Mutating a minibinder against ribosomal protein uS3

A phenylalanine, carried on a helix beside a loop, is the landmark of the site considered here on uS3, a protein of the bacterial small ribosomal subunit. The binder is a three-helix protein of 63 residues. All structures and outcomes below reflect how a computer model sees the interface, and none comes from an experiment.

Target sequence: MGQKVNPISFRLPLNKDWQSKWFSKGNFAKNLAEDLAIRQAIEKKYGKTAGIGRVEVLRDNDSITVNLHSSKPGILIGRSGQGVIELKAYLLKNVAIYKTMDSNKQPKIKVDVIEIKAPELNAQLVAENIAIQIEKRIPFKRATKQAIQKTMEMRAKGIKIQVSGRLGGAEIARSEKYGEGSVPLGRLKANVDYGYAIAMTTYGTIGVKTWIYKGDILKEEKEKN

Starting binder: ESLEEVLKKAISLIKELEEKGKDIEEIRYIAERVLRVMISSLSDSIKISYLRNLLRKAKEKLQ

Here is the predicted structure of the unmutated complex.
């Protein structure tokens, strides 16, 4: 695995947990386009507010299962599960491939919501939380240092955060890095969770990159879900 | 060149390879790598660079 990765692929976080699974022999171009369109529609509908840290799309026969891992499952489920029903309808209406299909040819979409109980260990949610705080004018140093403290209190082995842009409204854009513990970015075996979020400020955008190391894959047992 | 344009090229290459009846496991590998890159939280510029490299290698290997 690691010896076959070129330098560009080496920078890409390689996660053994597939977020999409395709069981058919063909139609890979179609399946790829559909998976990406479903994910784009979910991002458009909820953005950062639903605390979605992971979206899994599974294909089986003539059905699609969308697993939404969220720190705020109540927003997604809604009153009496109405949010799940609305999301199913939204996907069928707003995913371009499905918009043109007859209703009996559209896939059966199942939506499951899975709670993230430790959002402080989820790199995407940490990055999004920092970006939201910056948009609310919380000093970026405070937001970053508080996030590091919370993640390390949850017994992460390491966290690294990089903020980039006109930090604190400065005239010249720069990058600042913060971290605690160990984050082995150079090892392909390392299970490093990565997240990226953008804060929209009056001075422009601020990028927030987060890396969280919780231990090697064998110690985390995430595949048992 | 935008990320959307590079993605369209990648999807078109996958479709062309499917139509030509190339090795199905090689096509699956390419499609799965494209998906993994696109769903990652990496910046658009990094995604573009990775996809361009993947496409170049795939074209060389299958020609």
């Amino acid at each position: 695995m690691g010896q076959k990765v070129n330098p560009i692929s080496f920078r890409l976080p390689l996660n053994k947990d597939w977020q999409s699974k395709w069981f058919s022999k063909g139609n890979f171009a179609k399946n790829l386009a559909e998976d990406l369109a479903i994910r784009q529609a979910i991002e458009k509908k909820y953005g950062k507010t639903a605390g979605i840290g992971r979206v899994e799309v599974l294909r089986d026969n003539d059905s699609i299962t969308v697993n939404l891992h969220s720190s705020k499952p109540g927003i997604l489920i809604g009153r009496s599960g109405q949010g799940v029903i609305e999301l199913k309808a939204y996907l069928l209406k707003n995913v371009a491939i499905y918009k043109t299909m007859d209703s009996n040819k559209q896939p059966k979409i199942k939506v499951d919501v899975i709670e993230i109980k430790a959002p402080e260990l989820n790199a995407q949610l940490v990055a999004e939380n920092i970006a939201i705080q910056i948009e609310k004018r919380i000093p970026f140093k405070r937001a970053t240092k508080q996030a590091i403290q919370k993640t390390m209190e949850m017994r992460a082995k390491g966290i690294k955060i990089q903020v980039s842009g006109r930090l604190g409204g400065a005239e010249i854009a720069r990058s600042e890095k913060y971290g605690e513990g160990s984050v082995p970015l150079g090892r392909l075996k390392a299970n490093v969770d990565y997240g990226y979020a953008i804060a929209m400020t009056t001075y422009g955008t601020i990028g927030v990159k987060t890396w969280i190391y919780k231990g090697d894959i064998l110690k985390e047992e995430k595949e048992k879900n | 060149e935008s990320l959307e344009e590079v993605l369209k090229k990648a999807i078109s290459l996958i479709k062309e390879l499917e139509e030509k009846g190339k090795d199905i496991e090689e096509i699956r590998y390419i499609a799965e790598r494209v998906l993994r890159v696109m769903i990652s939280s990496l910046s658009d510029s990094i995604k573009i660079s990775y996809l361009r490299n993947l496409l170049r290698k795939a074209k060389e290997k299958l020609q």

Each variant is compared with the parent sequence, the best design up to that point. Mutations are always in the binder, and target residues are identified as such.

1. Ile39Gln is predicted to weaken binding. In the parent sequence, this helix 2 isoleucine lies against target Gln19 and Arg39, whereas the variant cannot be placed reliably on the target. Long polar side chains have nonpolar stems, which a branched hydrocarbon may cover better than an amide does.

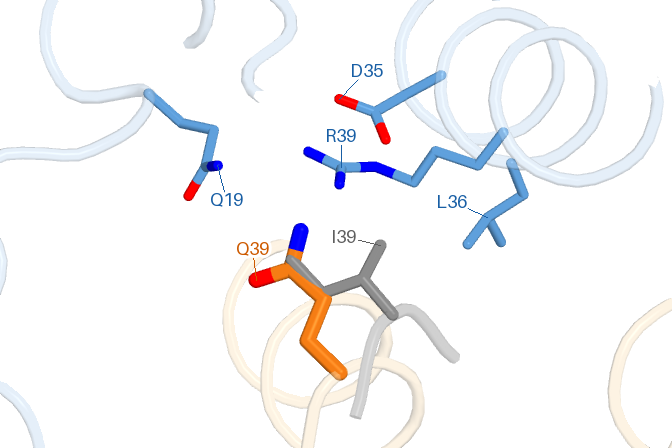
Ile39Gln near target Gln19, Asp35, Leu36 and Arg39, with the old side chain gray, the new one orange and target residues blue. Dashes in these pictures mark polar contacts in a single prediction; the text goes by what most predictions agree on, which may be fewer bonds.

2. Glu32Met is predicted to be neutral. The helix 2 glutamate touches target Trp18 and Trp22; methionine keeps both contacts and adds target Ser20. Its thioether is a reasonable partner for aromatic rings, but the binder shifts and Ser41 loses a hydrogen bond to target Gln124, perhaps offsetting any gain. The mutation is not retained.

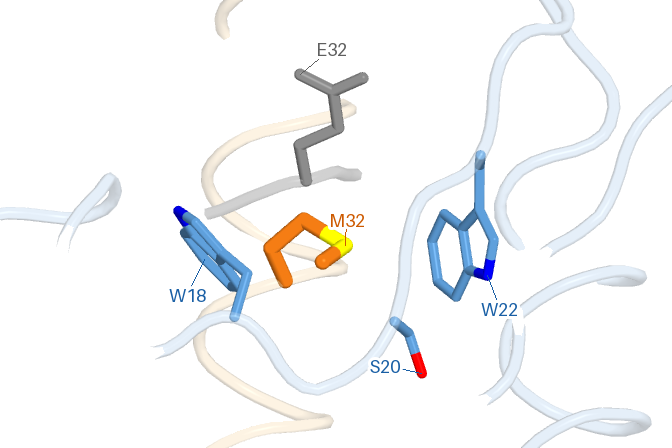
Glu32Met with target Trp18, Ser20 and Trp22.

3. Glu32Met + Leu35His is predicted to be beneficial. Leu35, in helix 2, lies among target Trp22, Leu32, Asp35 and Leu36. Histidine keeps most of these neighbors and forms hydrogen bonds to target Ser20 and Asp35, while Met32 meets target Trp18 and Phe23. Since Glu32Met alone made no difference, the gain probably depends on histidine satisfying polar groups that leucine could only cover. Both mutations enter the parent sequence.

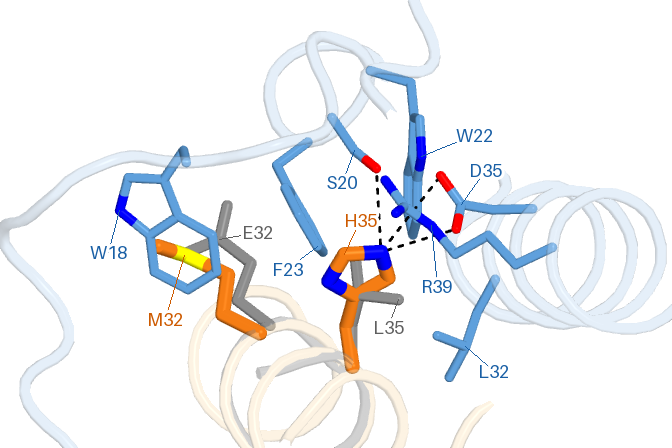
Leu35His and Glu32Met among target Trp18, Ser20, Trp22, Phe23, Leu32 and Asp35.

4. Ile14Tyr + Lys15Met is predicted to be strongly deleterious. In helix 1 of the parent sequence, Ile14 rests against target Phe28 and Ala29, and Lys15 also touches that alanine. No dependable binding mode emerges for the variant. Tyrosine may be too bulky for this close approach, although the two mutations cannot be judged separately.

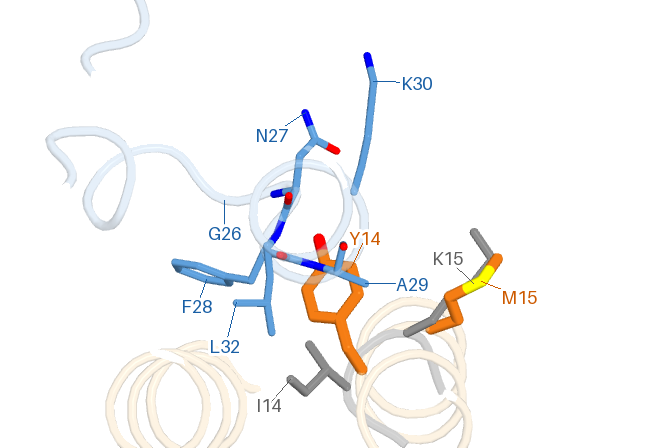
Ile14Tyr and Lys15Met, overlaid on the parent pose, near target Phe28, Ala29 and Lys30.

5. Glu18Leu + Ile39Phe is predicted to weaken binding greatly. Glu18, in helix 1, accepts hydrogen bonds from the backbone of target Asn27, Phe28 and Ala29, where a helix begins. Leucine cannot do this, and phenylalanine adds bulk at the position facing target Arg39. Either could explain why the variant's placement is uncertain.

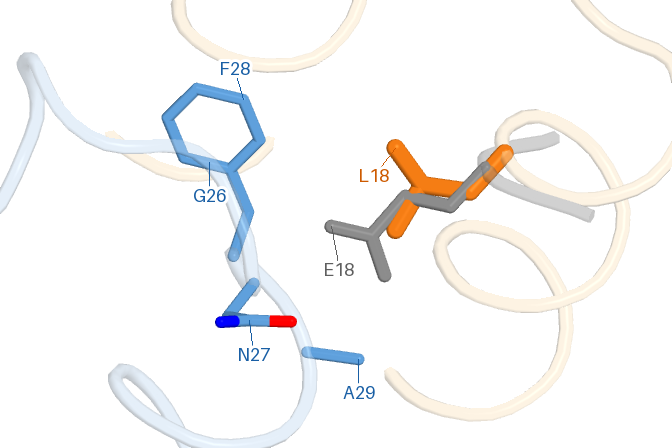
Glu18Leu, overlaid on the parent pose, beside target Gly26, Asn27, Phe28 and Ala29.

6. For Leu7Trp + Tyr29Ile, the predicted effect is deleterious. Tryptophan preserves the helix 1 leucine's contact with target Leu36 and extends to target Ala33, but the binder moves and Glu18 loses its bond to the target Ala29 backbone. Position 29, in helix 2, has no persistent target contact with either side chain. The large ring might displace helix 1, but this pair does not establish that.

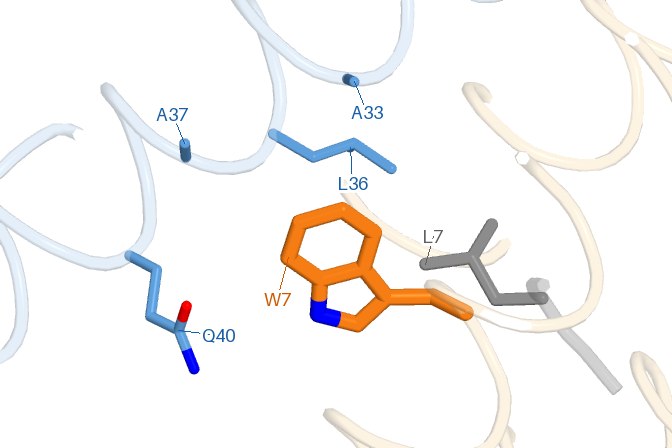
Leu7Trp with target Ala33, Leu36, Ala37 and Gln40.

7. Arg33Leu + Ser41Met is predicted to weaken binding. Leucine gives helix 2 a contact with target Phe10 that arginine lacked. In the following loop, Ser41 lies against target Tyr196, whereas methionine only grazes target Glu135. The binder shifts and Ala31 parts from target Phe28, so the new hydrophobic contact may come at the expense of established ones.

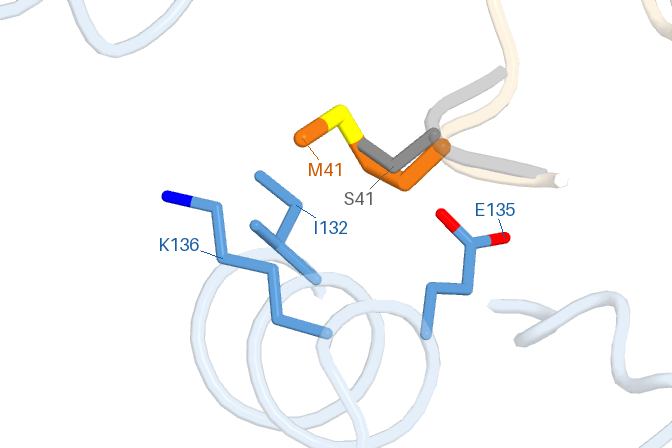
Ser41Met near target Ile132, Glu135 and Lys136, with the parent binder overlaid on the new pose.

8. Glu18Ile + Arg28Glu is predicted to be highly deleterious. Isoleucine removes the carboxylate that binds the target backbone, and glutamate replaces a helix 2 arginine lying along target Phe23 and Phe28. The variant has no trustworthy placement. Backbone hydrogen bonds are again a plausible loss, but a negative charge may also suit those rings less well than arginine does.

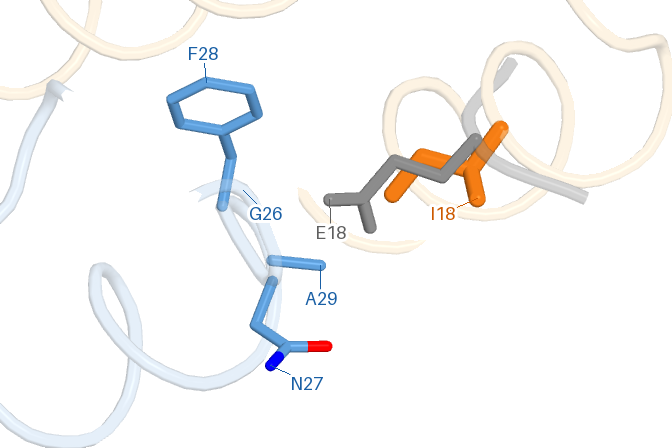
Glu18Ile, overlaid on the parent pose, next to target Asn27, Phe28 and Ala29.

9. Ile39Tyr is predicted to be deleterious. Tyrosine keeps the contact with target Arg39 and trades target Gln19 for target Val55, Glu56 and Val57, while His35 no longer nestles against target Asp35. Reaching more of the target is evidently not enough. Together with the glutamine result, this suggests that position 39 prefers a compact nonpolar side chain.

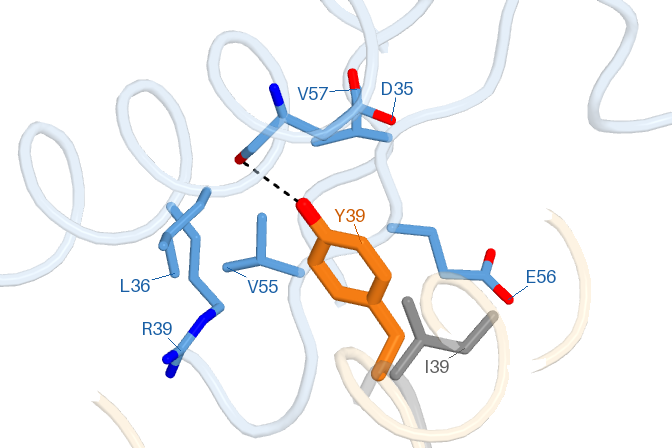
Ile39Tyr with target Asp35, Arg39, Val55, Glu56 and Val57, with the parent binder overlaid on the new pose.

10. Ser43Met is predicted to strengthen binding. The serine, in the loop between helices 2 and 3, has no lasting contact with the target. Methionine reaches Tyr194 and Trp211 on the target's strands, and as the binder adjusts, Ile11 regains contact with target Leu32. A flexible nonpolar chain fits well against aromatic faces and probably supplies an additional anchor. Met43 joins the parent sequence.

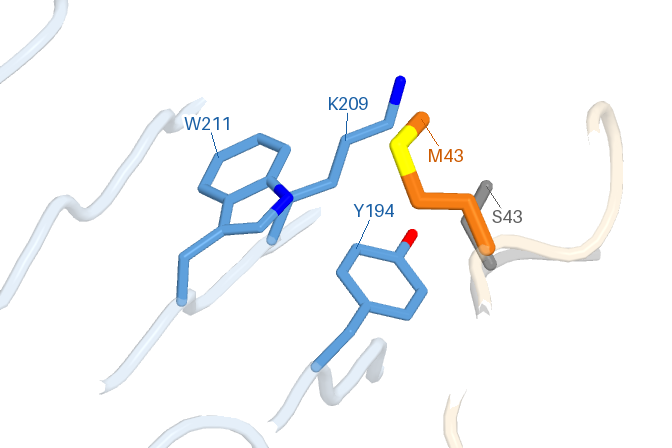
Ser43Met with target Tyr194, Lys209 and Trp211, with the parent binder overlaid on the new pose.

11. Ser41Ala + Met43Ser is predicted to weaken binding sharply. Restoring serine at position 43 gives up the contacts with target Tyr194 and Trp211. Alanine sits against that tyrosine, which Ser41 only brushed, but the binder shifts and Glu4 loses a hydrogen bond to target Gln40. The result supports a role for Met43, though removing the Ser41 hydroxyl may add to the cost.

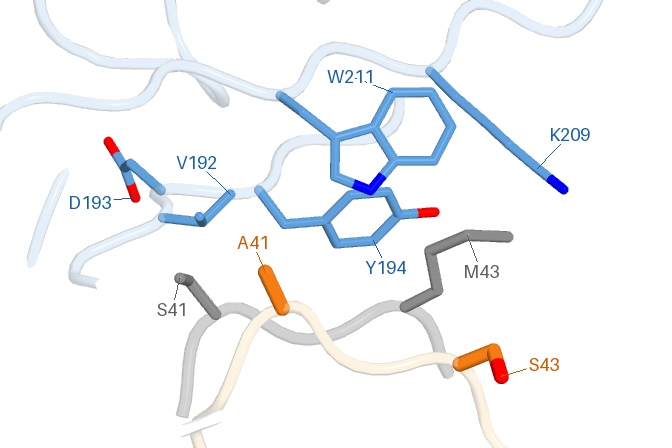
Ser41Ala and Met43Ser near target Val192, Asp193, Tyr194 and Trp211.

12. Arg33Met + Val34Thr is predicted to be beneficial. Both positions lie in helix 2. Methionine makes glancing contact with target Leu12, where arginine had no regular partner, and threonine, similar in shape to valine, keeps the contact with target Leu32. These small differences do not explain the gain, and neither mutation is tested alone. Both are carried into the parent sequence.

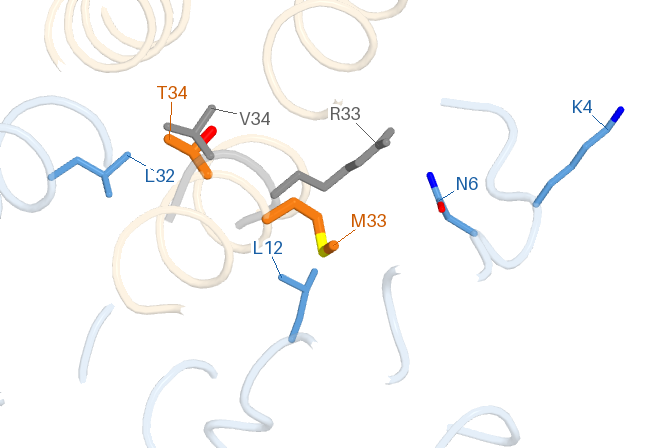
Val34Thr and Arg33Met with target Lys4, Asn6, Leu12 and Leu32.

13. Leu7Gln + Lys15Glu is predicted to weaken binding. In helix 1, glutamine still touches target Leu36 and adds a hydrogen bond to target Gln40, while glutamate retains the lysine's contact with target Ala29. The binder shifts, however, and Ser41 loses the hydrogen bonds it now makes to target Asp193 and the target Tyr194 backbone. One local polar gain apparently fails to repay these distant losses.

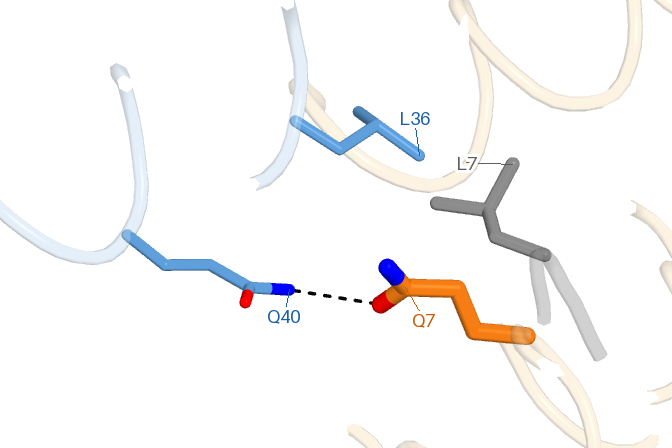
Leu7Gln beside target Leu36 and Gln40.

14. Tyr29Ile is predicted to be strongly deleterious. Neither side chain holds a consistent target contact, yet the binder moves, Ser41 loses its bonds to target Asp193 and Tyr194, and Met43 leaves target Trp211. The effect seems indirect, perhaps through the shape or internal packing of helix 2. This mutation could also account for the loss in variant 6, leaving the effect of Leu7Trp unresolved.

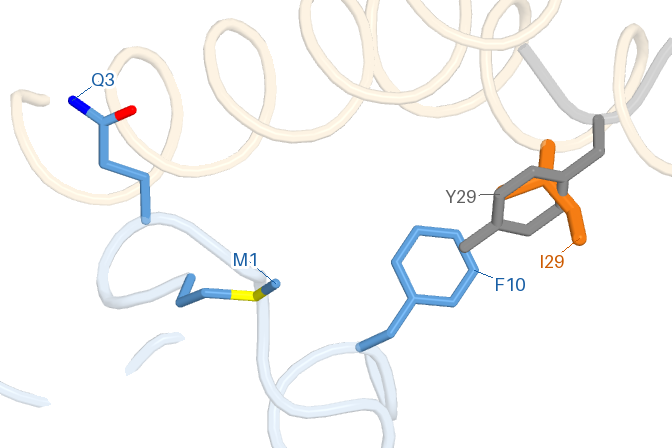
Tyr29Ile with target Met1, Gln3 and Phe10.

15. Ala31Ser is predicted to be neutral. The helix 2 alanine sits against target Trp18 and Phe28, and serine keeps both while also touching target Trp22. Its hydroxyl seems small enough to be tolerated but gains no hydrogen bond to the target. The parent sequence keeps alanine.

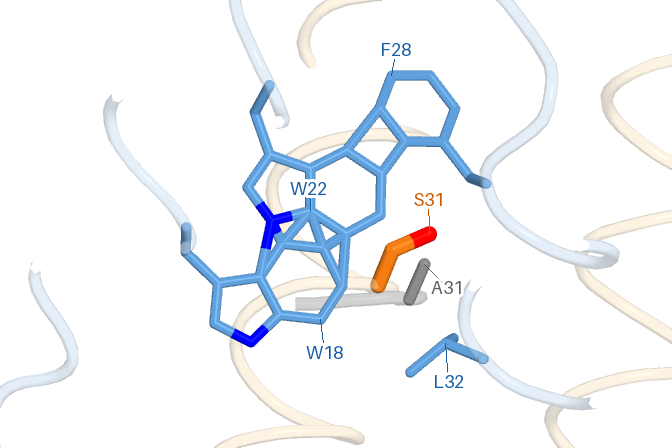
Ala31Ser among target Trp18, Trp22, Phe28 and Leu32.

16. His35Leu + Arg36Tyr is predicted to weaken binding substantially. Leucine remains among the target's aromatic residues but cannot make the histidine's hydrogen bonds, here to target Trp18 and Asp35. Next along helix 2, Arg36 touches target Leu12 and bonds to the target Pro13 backbone; tyrosine contacts target Phe10 instead. The binder also shifts, separating Met43 from target Trp211. The lost polar interactions are a likely cause, though their individual shares are unknown.

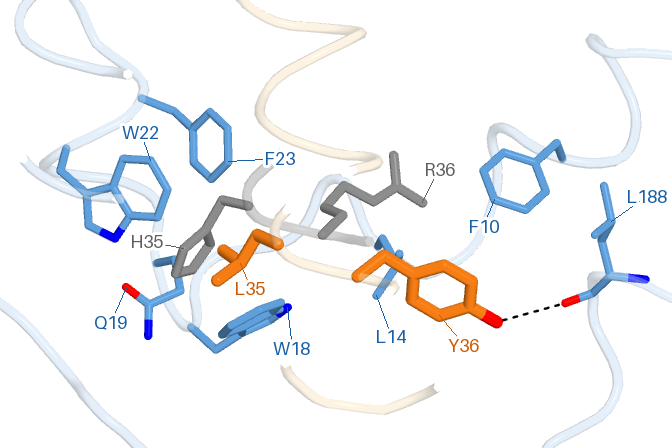
His35Leu and Arg36Tyr with target Phe10, Leu14, Trp18, Trp22 and Phe23.

17. Ile11Met is predicted to be markedly deleterious. The helix 1 isoleucine fits against target Ala29, Leu32 and Ala33, whereas methionine trades that first alanine for target Leu36. Lys15 and Glu18 also lose their interactions with target Ala29. Hydrophobicity alone appears insufficient here, and the shorter, branched side chain probably seats helix 1 better.

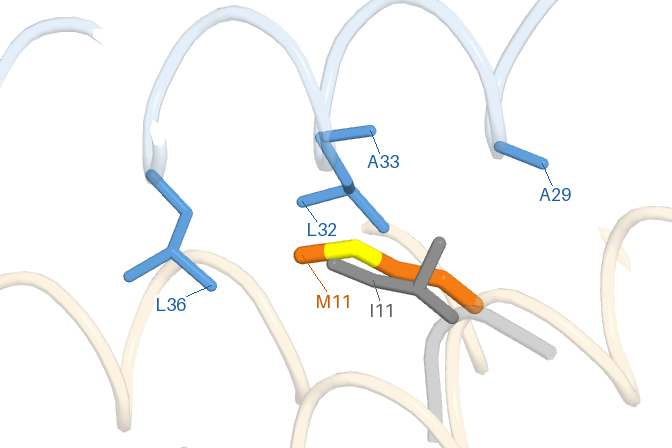
Ile11Met with target Ala29, Leu32, Ala33 and Leu36.

18. Glu18His is predicted to weaken binding severely. The glutamate's hydrogen bonds to the backbone of target Asn27, Phe28 and Ala29 disappear, histidine finds no stable partner, and the binder adopts a different pose. This single mutation isolates a position that variants 5 and 8 changed in pairs. A carboxylate can cap the exposed amide groups at the start of a helix, a role that histidine, leucine and isoleucine all seem unable to fill.

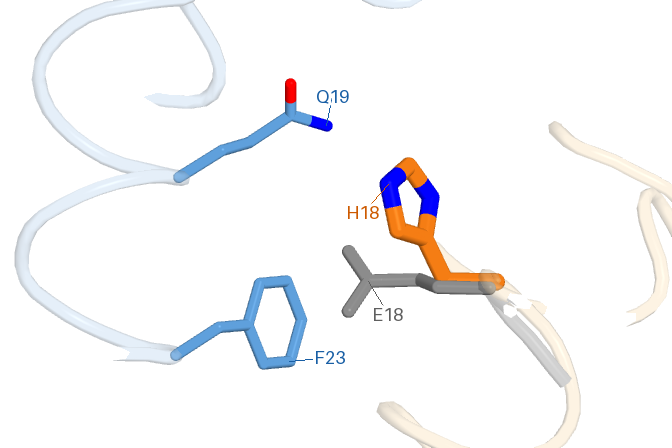
Glu18His with target Gln19 and Phe23, with the parent binder overlaid on the new pose.

The best design is variant 12, which carries Glu32Met + Arg33Met + Val34Thr + Leu35His + Ser43Met. It is predicted to bind far better than the starting binder, and its interface is modelled with confidence.

Final binder: ESLEEVLKKAISLIKELEEKGKDIEEIRYIAMMTHRVMISSLMDSIKISYLRNLLRKAKEKLQ

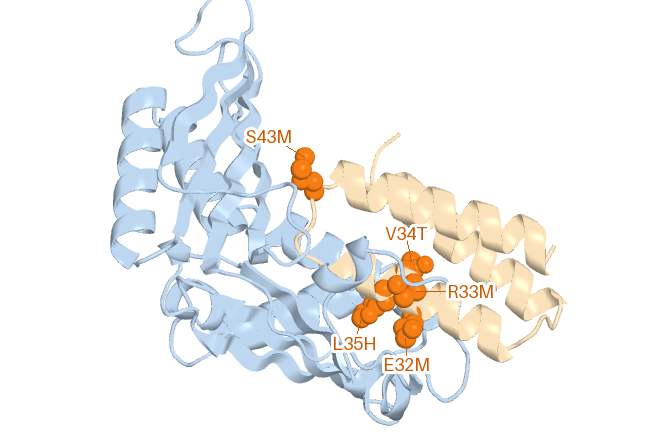
The final complex, with the target pale blue, the binder pale orange and side chains that differ from the start as orange spheres.

The predictions favor a hydrophobic face held in register by well-placed hydrogen bonds. Binder Ile14, Ile24, Ile27, Arg28 and a small residue at position 31 surround target Phe28, and Glu18 caps the adjoining target backbone. Branched isoleucines are preferred at position 11, against target Ala29, Leu32 and Ala33, and at position 39, against target Arg39. Histidine at position 35, accompanied by Met32, suits the mixture of target tryptophans and Asp35. Methionine at position 43 extends the interface to target Tyr194 and Trp211. Ser41 and Arg36 supply further hydrogen bonds, though their value is tested only in paired mutations.

The same predictions argue against replacing Glu18, putting methionine at position 11, or putting a polar or aromatic residue at position 39. They also favor keeping Tyr29 despite its lack of steady target contact. Extra contacts are expected to help little when they draw the binder away from its existing anchors.